The starting design was an 88-residue minibinder against PhnG, a phosphonate C-P lyase system protein from Desulfosporosinus sp. All structures and effects described here came from computation, not from experiment.

Target sequence: MIRKRRTMILIKGSSDVPAKLAQKIQDSYEVKTIEESNNGLVMIKVREKAKQSLFYLGEVLITECKVMINGFLGIGMVQGHQPELAYNLAVIDAAYNASLA

Starting binder: GPRIERIMARMKELATRRMREVAPSLGIEEFTVQVRPDPDSPELITEIRLRLKDGREYKFYLNFDPDEDDLDDVARNQVAAIERRVRQ

The predicted pose of the binder on its target:
Amino acid sequence: MIRKRRTMILIKGSSDVPAKLAQKIQDSYEVKTIEESNNGLVMIKVREKAKQSLFYLGEVLITECKVMINGFLGIGMVQGHQPELAYNLAVIDAAYNASLA
Amino acid sequence: GPRIERIMARMKELATRRMREVAPSLGIEEFTVQVRPDPDSPELITEIRLRLKDGREYKFYLNFDPDEDDLDDVARNQVAAIERRVRQ
């Protein structure tokens, strides 16, 4: 499962699924927070090919969190202000990168 | 590879230079520029973090295509957009 598709599946399900999975991982492994949940702005651009110019529509608010499990970095990123979801997604991503059950 | 690493270094240089030019007038106390591959696409990401003297903090991300986008144009537009947002 590619990283982007895995995240989309988890987000489309119940919000409880990421929390429950992250909790199971935390029960079995030490999770080190590298960067606590914090907000960022993703800039939106469109290239208008007829005039060969960039057009900036604005920004999208996101929440990002970074954690580490067994030396493997995990990153959670989600639209909006969702600090808990970003953390839980980061834990899941780190466990996946570390090849944990 | 070496070509993408050179593009990332060049974008970091361009964005850093432009941020250094505007930071005093915007009241930016501190900023950093990082350029990295997007793990979810073939694009690159310029991440600019800043802290204002008034306590506000921002983190801006901009994706760009290393093969299609003009690096100077991307850097100029990202910093101009940051300037507009900070002045609000």
């Amino acid at each position: 499962m590619i990283r982007k598709r895995r995240t989309m599946i988890l987000i489309k399900g119940s919000s409880d699924v990421p929390a429950k999975l992250a909790q199971k991982i935390q029960d079995s492994y030490e999770v080190k927070t590298i960067e606590e949940s914090n907000n960022g702005l993703v800039m939106i651009k469109v290239r208008e090919k007829a005039k060969q110019s960039l057009f900036y529509l604005g920004e999208v608010l996101i929440t990002e969190c970074k954690v580490m499990i067994n030396g493997f970095l995990g990153i959670g990123m989600v639209q909006g202000h969702q600090p808990e979801l970003a953390y839980n997604l980061a834990v899941i991503d780190a466990a996946y990168n570390a090849s944990l059950a | 590879g070496p070509r993408i690493e050179r593009i990332m270094a060049r974008m970091k240089e361009l964005a850093t230079r432009r941020m250094r030019e505007v930071a005093p007038s915007l009241g930016i106390e501190e900023f950093t520029v990082q350029v990295r591959p997007d793990p979810d696409s073939p694009e690159l990401i310029t991440e600019i973090r800043l802290r204002l003297k008034d306590g506000r903090e921002y983190k801006f991300y901009l994706n760009f295509d290393p093969d299609e986008d003009d690096l100077d144009d991307v850097a100029r537009n990202q910093v101009a957009a940051i300037e507009r947002r900070v002045r609000q």

The binder's third strand ran alongside a target strand, with Lys59 and Tyr61 making backbone hydrogen bonds to target Leu41 and Met43. Its second helix lay against target Met43 and Tyr56, while Arg49, Asp69 and Arg85 formed salt bridges around this patch. Each round mutated the baseline, meaning the best binder up to that point.

## Round 1: the third strand

Phe60Ala/Tyr61Phe changed neighbouring strand residues. Phe60 had rested on target Leu41, while Tyr61 had hydrogen-bonded to target Glu64 and touched Gly40, Val42, Ile62 and Met77.

This sequence was predicted to bind more loosely. Ala60 hardly reached Leu41, and Phe61 kept only the backbone pairing and Val42 contact. Losing either the ring or the hydroxyl could have been responsible.

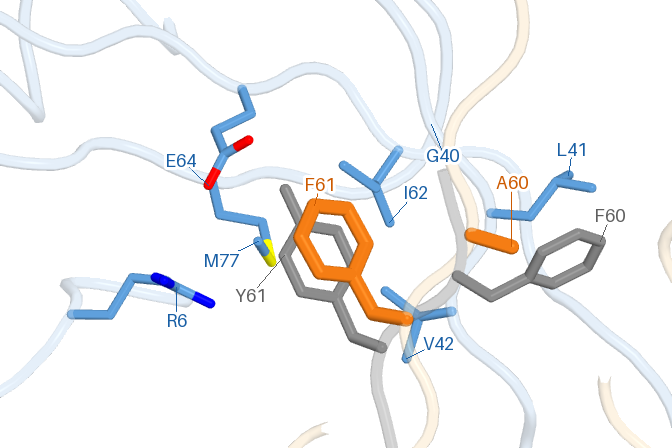
Phe60Ala/Tyr61Phe near target Leu41, Val42 and Glu64, with old side chains gray, new ones orange and target residues blue. Throughout, dashed lines are the polar contacts of just the one model drawn; the text goes by what most predictions agree on, which may be fewer bonds.

## Round 2: positions 49, 59 and 81

Next came Arg49Asn/Lys59Leu/Ala81Gly. Arg49, on the second strand, had paired with target Glu35, and Lys59 with target Glu64 and Asn38. Helical Ala81 had grazed target Met43.

Against the baseline, the prediction was far worse, and no reliable binding arrangement emerged. Removing both positive charges was a plausible cause, though glycine may also have weakened the helix.

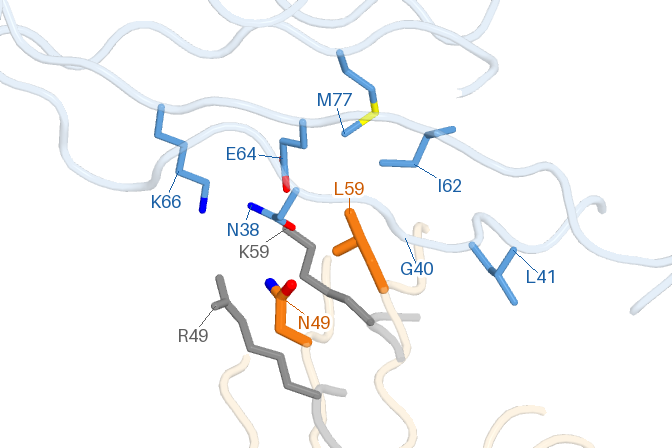
Lys59Leu and Arg49Asn with target Asn38, Glu64 and Lys66.

## Round 3: position 49

Arg49Val replaced the arginine that had bridged to target Glu35 while lying near the like-charged target Lys66.

The model flagged a possible affinity loss. Val49 made no lasting contact, and Lys59 left target Gly40. The salt bridge was apparently worth more than relief from the nearby repulsion.

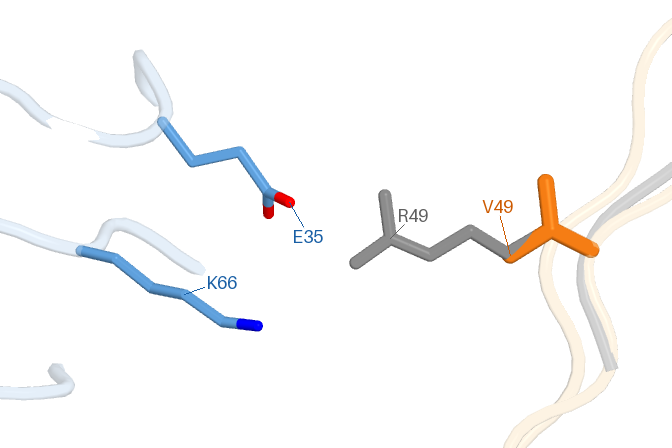
Arg49Val with target Glu35 and Lys66.

## Round 4: position 62

Leu62Tyr altered a third-strand residue that had touched target Met43, Lys45 and Tyr56.

The sequence containing it was predicted to bind more tightly and became the baseline. Tyr62 lay against Met43 and Tyr56, and binder Glu68 gained a salt bridge to target Arg47. A flat ring probably fitted the methionine and tyrosine surface better than branched leucine.

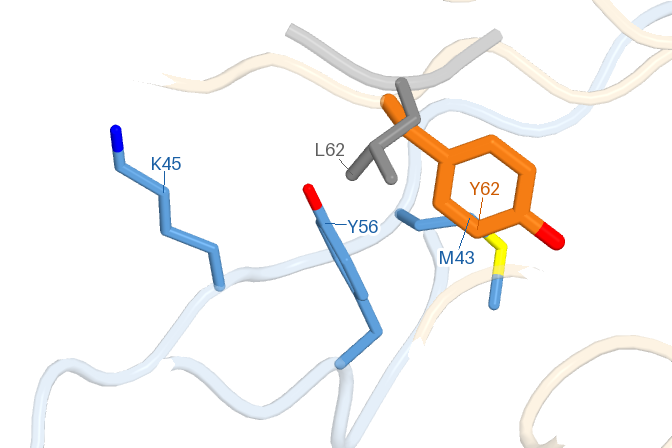
Leu62Tyr with target Met43, Lys45 and Tyr56.

## Round 5: positions 43 and 60

In Glu43Arg/Phe60Asp, the loop glutamate had paired with target Lys45, and the strand phenylalanine had covered target Leu41 and Met43.

The pair computed as far worse than the baseline, and the binder could not be placed with confidence. Aspartate would put charge against a hydrophobic patch and arginine could repel Lys45, but these effects were not separated.

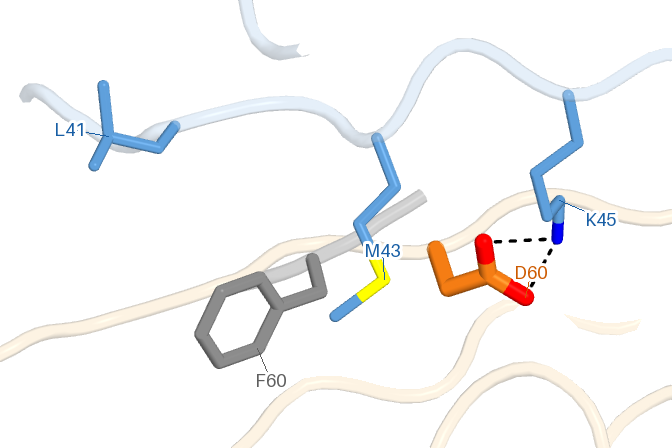
Phe60Asp with target Leu41, Met43 and Lys45.

## Round 6: three acidic residues

Glu43Tyr/Glu68Thr/Asp73Ser replaced loop glutamates that had paired with target Lys45 and Arg47, respectively. Asp73, in the second helix, had touched target Ser53 and hydrogen-bonded to the Leu54 backbone.

The prediction pointed to a possible drop in affinity. Tyr43 only brushed target Arg47, and Thr68 and Ser73 held no consistent contacts. The lost polar interactions may have added up.

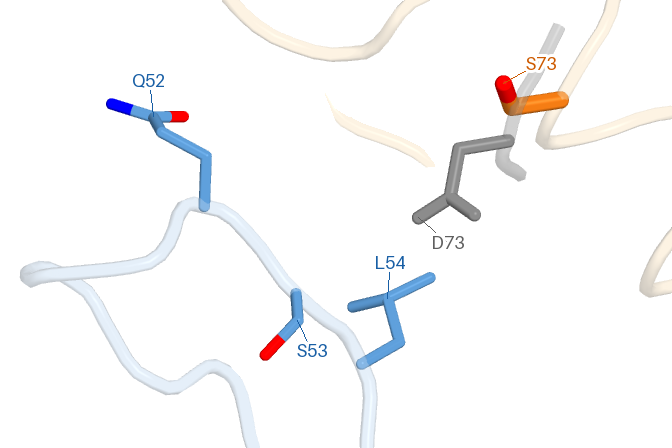
Asp73Ser with target Gln52, Ser53 and Leu54.

## Round 7: position 64

Phe64Trp enlarged a third-strand residue that had just reached target Lys45 and Tyr56.

This variant was modelled as binding more loosely. Trp64 found no stable partner, and binder Glu68 lost its bridge to target Arg47, although contacts appeared elsewhere. The larger ring may have disturbed the adjoining loop in this background.

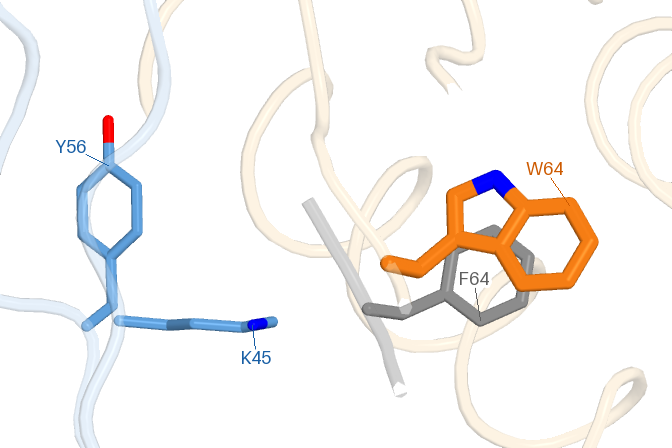
Phe64Trp with target Lys45 and Tyr56.

## Round 8: position 43

Glu43Thr removed the loop charge that had paired with target Lys45.

Predicted binding was about equivalent, so the baseline stayed. Thr43 did not engage the target, and the bridge from binder Glu68 to target Arg47 also disappeared. Both pairings seemed dispensable here, perhaps because water competes well for exposed charges.

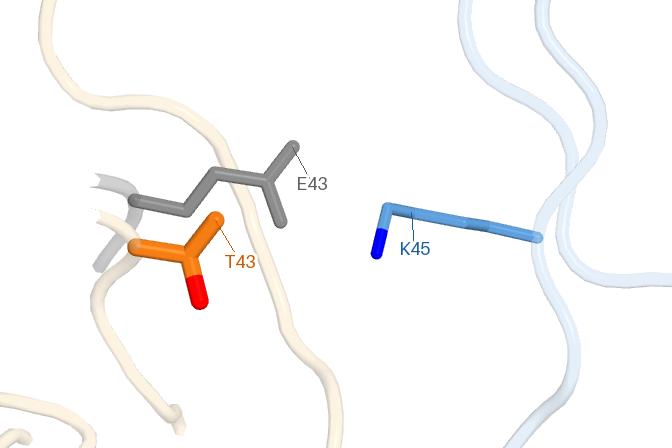
Glu43Thr with target Lys45.

## Round 9: positions 40, 59 and 62

Asp40Gly/Lys59Leu/Tyr62Glu spanned a loop and the third strand. Asp40 had touched target Lys4, Lys59 had bonded to target Asn38 and Glu64, and Tyr62 had covered target Met43 and Tyr56.

The model flagged a possible large affinity loss and gave no trustworthy complex. Leucine could not supply the lysine's polar bonds, and glutamate probably suited the Met43 surface poorly, but no single cause was established.

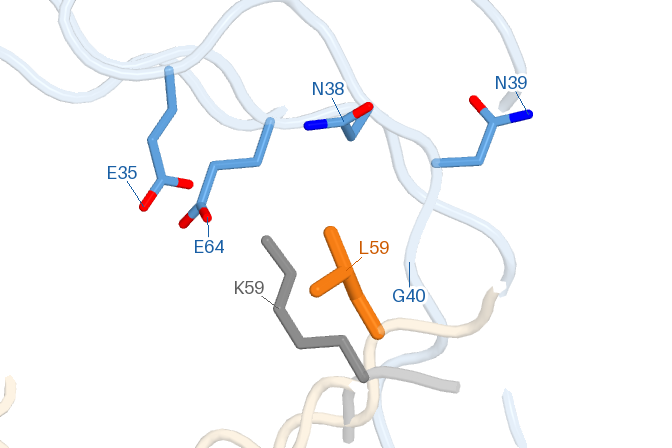
Lys59Leu with target Asn38, Gly40 and Glu64.

## Round 10: positions 49, 77 and 78

Arg49Glu/Asn77Thr/Gln78Arg reversed the charge facing target Glu35 and changed two helix residues. Asn77 had hydrogen-bonded to the target Leu54 backbone and touched Phe55 and Tyr56. Gln78 had hydrogen-bonded to that tyrosine.

The sequence was predicted to bind far more loosely. The binder shifted, Glu49 and Thr77 lost touch with the target, and Arg78 settled on target Met43. Charge repulsion and lost helix hydrogen bonds were both plausible contributors.

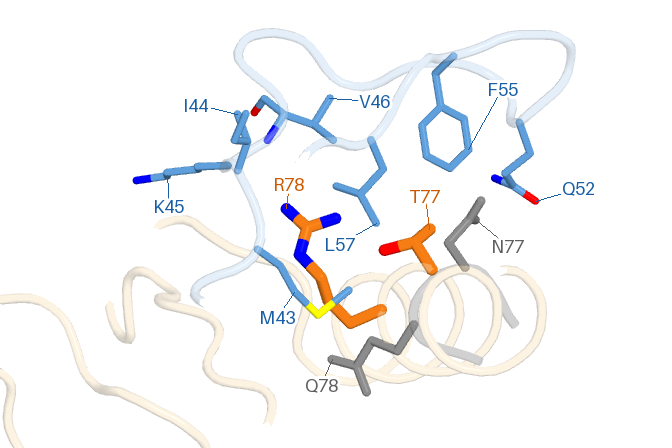
Asn77Thr and Gln78Arg with target Met43, Lys45 and Phe55.

## Round 11: positions 40, 73 and 74

Asp40Ser/Asp73Val/Val74Pro changed the loop contact with target Lys4, the helix contact with target Ser53 and Leu54, and a helical valine that had skimmed target Tyr56.

The computed result was worse than the baseline. The binder moved, Ser40 met target Arg5, and Val73 and Pro74 were disengaged. Valine's side chain cannot hydrogen-bond to Leu54, and proline may have distorted the helix.

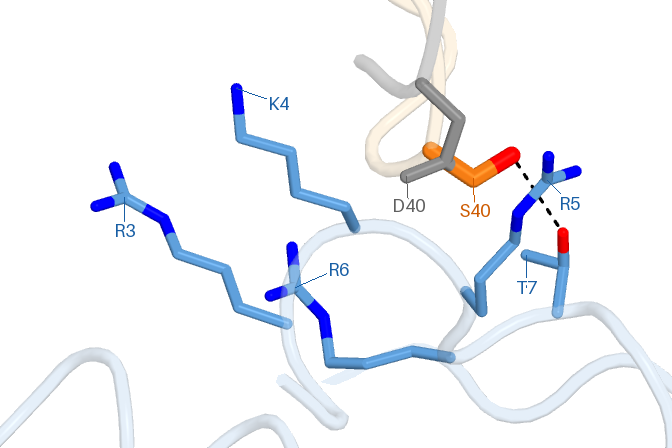
Asp40Ser with target Arg3, Lys4 and Arg5.

## Round 12: positions 64, 73 and 77

Phe64Trp/Asp73Asn/Asn77Ser combined the strand tryptophan with two helix mutations. Phe64 had grazed target Lys45 and Tyr56, while Asp73 and Asn77 had both hydrogen-bonded to the target Leu54 backbone.

The prediction signalled a possible affinity gain, and all three mutations were carried forward. Asn73 and Ser77 preserved those bonds, while Trp64 lightly touched target Leu54 and Tyr56. The similar contacts did little to explain the gain. Since Phe64Trp alone had fared worse, the helix changes probably helped, directly or by accommodating the tryptophan.

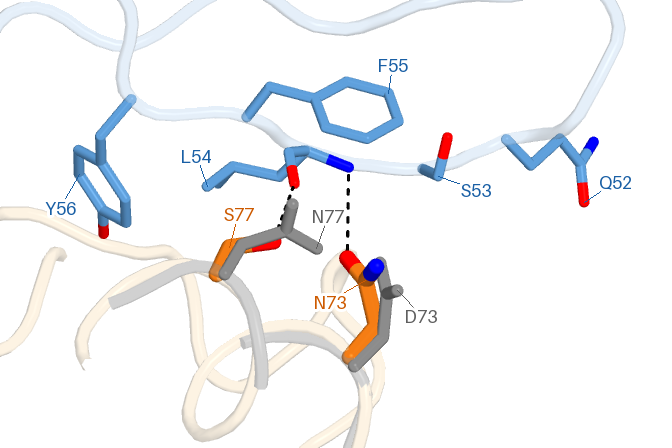
Asp73Asn and Asn77Ser with target Ser53, Leu54 and Tyr56.

## Round 13: positions 62, 73 and 77

Tyr62Leu/Asn73Asp/Ser77Asn restored three starting residues while keeping Trp64. Tyr62 had lain on target Met43 and Tyr56, and Asn73 and Ser77 had bonded to the target Leu54 backbone.

This sequence was expected to bind much more loosely. Leu62 touched target Met43 and Lys45 but not Tyr56, and both bonds to Leu54 vanished. Asp73 and Asn77 had made those bonds earlier, so their fit apparently depended on their neighbours.

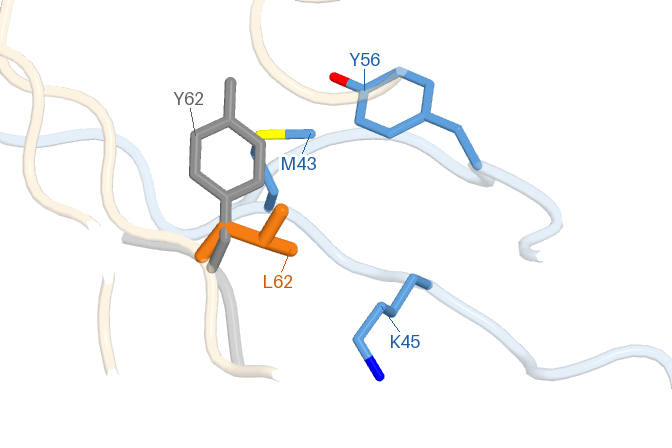
Tyr62Leu with target Met43, Lys45 and Tyr56.

## Round 14: position 59

Lys59Tyr replaced the strand lysine that had touched target Gly40, hydrogen-bonded to Asn38 and formed a salt bridge with Glu64.

Predicted binding was far worse than the baseline. Tyr59 kept the backbone pairing and leaned on Asn38, but the binder shifted and its residues 62 and 63 lost target Tyr56. The lysine's charged tip probably helped position the whole strand.

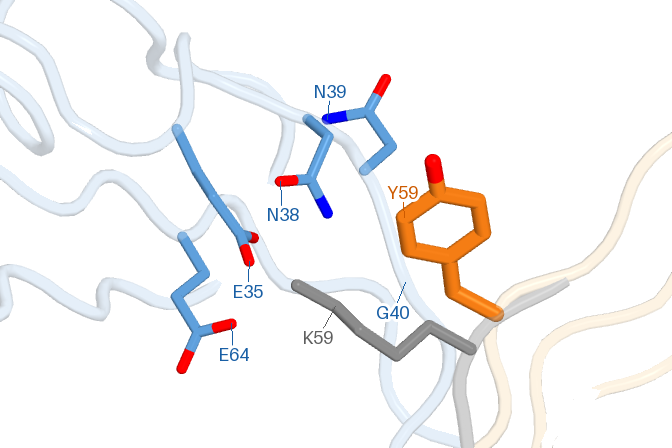
Lys59Tyr with target Asn38, Gly40 and Glu64.

## Round 15: positions 40 and 77

Asp40Trp/Ser77Ile introduced larger, hydrophobic side chains. Loop residue Asp40 had touched target Lys4, and helical Ser77 had bonded to the target Leu54 backbone and contacted Tyr56.

The model warned of a possible large loss of affinity. Trp40 rested on target Arg3, Ile77 scarcely met Leu54, and binder Asn73 and Arg84 lost their bonds to the target backbone. Isoleucine may have pushed the helix away, though tryptophan could share the responsibility.

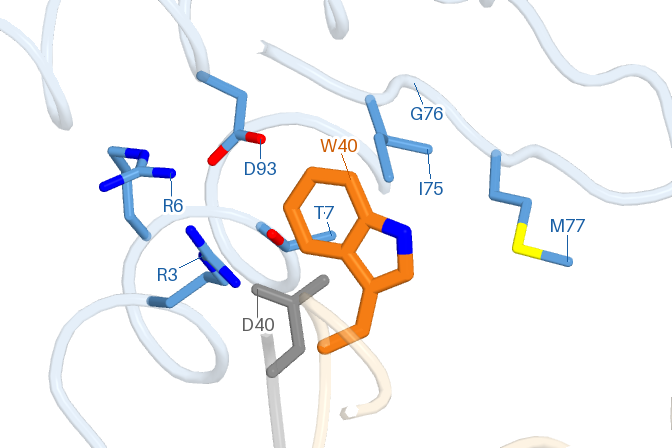
Asp40Trp with target Arg3, Arg6 and Thr7, the old binder being laid onto the new pose.

## Round 16: positions 30 and 62

Glu30Ser/Tyr62Phe changed a first-strand residue with no regular target contact and removed the hydroxyl from the ring lying on target Met43 and Tyr56.

The sequence was predicted to bind more tightly and became the baseline. Phe62 kept both contacts, binder Gln78 gained a hydrogen bond to target Tyr56, and Ser30 stayed clear of the target. A less polar ring may have suited the patch, but an indirect effect of Ser30 was not excluded.

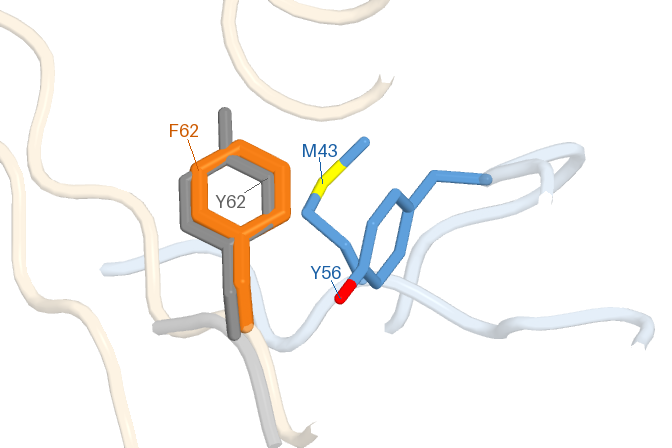
Tyr62Phe with target Met43 and Tyr56.

## Round 17: positions 60 and 73

In Phe60Leu/Asn73Tyr, the strand phenylalanine had covered target Leu41 and Met43, and the helix asparagine had touched target Ser53 and bonded to the Leu54 backbone.

The pair computed as worse than the baseline. Both new residues kept those contacts, but binder Gln78 lost its bond to target Tyr56, and Arg85 left target Leu41. A subtle change in fit was possible, though the contacts did not show which mutation mattered.

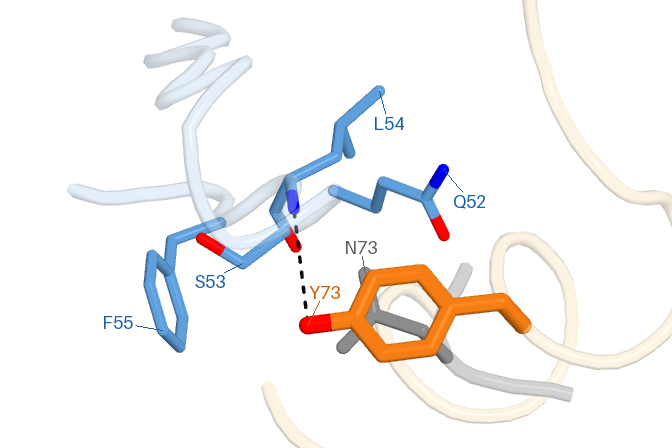
Asn73Tyr with target Ser53, Leu54 and Phe55.

## What the target wants

The best design came from round 16 and carried Glu30Ser/Leu62Phe/Phe64Trp/Asp73Asn/Asn77Ser. It was predicted to bind far better than the start, with a confidently modelled interface.

Final binder: GPRIERIMARMKELATRRMREVAPSLGIESFTVQVRPDPDSPELITEIRLRLKDGREYKFYFNWDPDEDDLDNVARSQVAAIERRVRQ

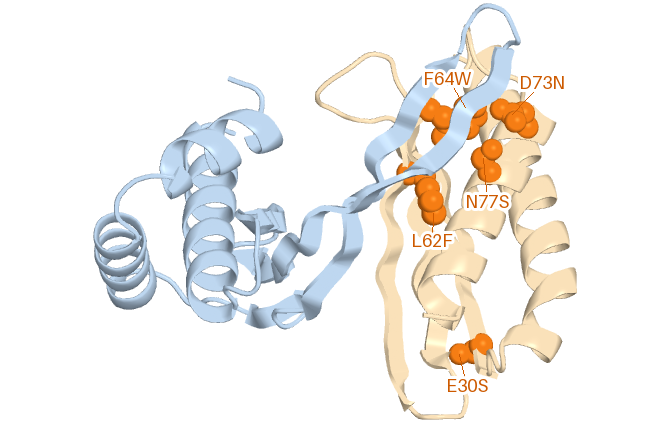
The final complex, with the target pale blue, the binder pale orange and side chains that differ from the start as orange spheres.

The predictions favored a binder strand paired with target Leu41 and Met43 and held by positive side chains: Lys59 toward target Glu64 and Asn38, and Arg49 toward target Glu35. Replacing either alone lowered predicted affinity, especially Lys59.

Along that strand they favored aromatic residues: Phe60 over target Leu41 and Met43, Tyr61 with its hydroxyl available to target Glu64, and a ring at 62 against target Met43 and Tyr56. Only the preference at 62 was shown by a single mutation.

On the second helix they favored compact polar residues, Asn73 and Ser77, bonding to the target Leu54 backbone, with Gln78 bonding to target Tyr56. Trp64 was favorable only in a design that also had Asn73 and Ser77. The salt bridge from binder Glu43 appeared optional.

Combinations that put acids at binder positions 49, 60 or 62, hydrophobic residues at 73 or 77, or proline or glycine in the second helix all fared worse. The predictions argue for avoiding these, although none was tested alone.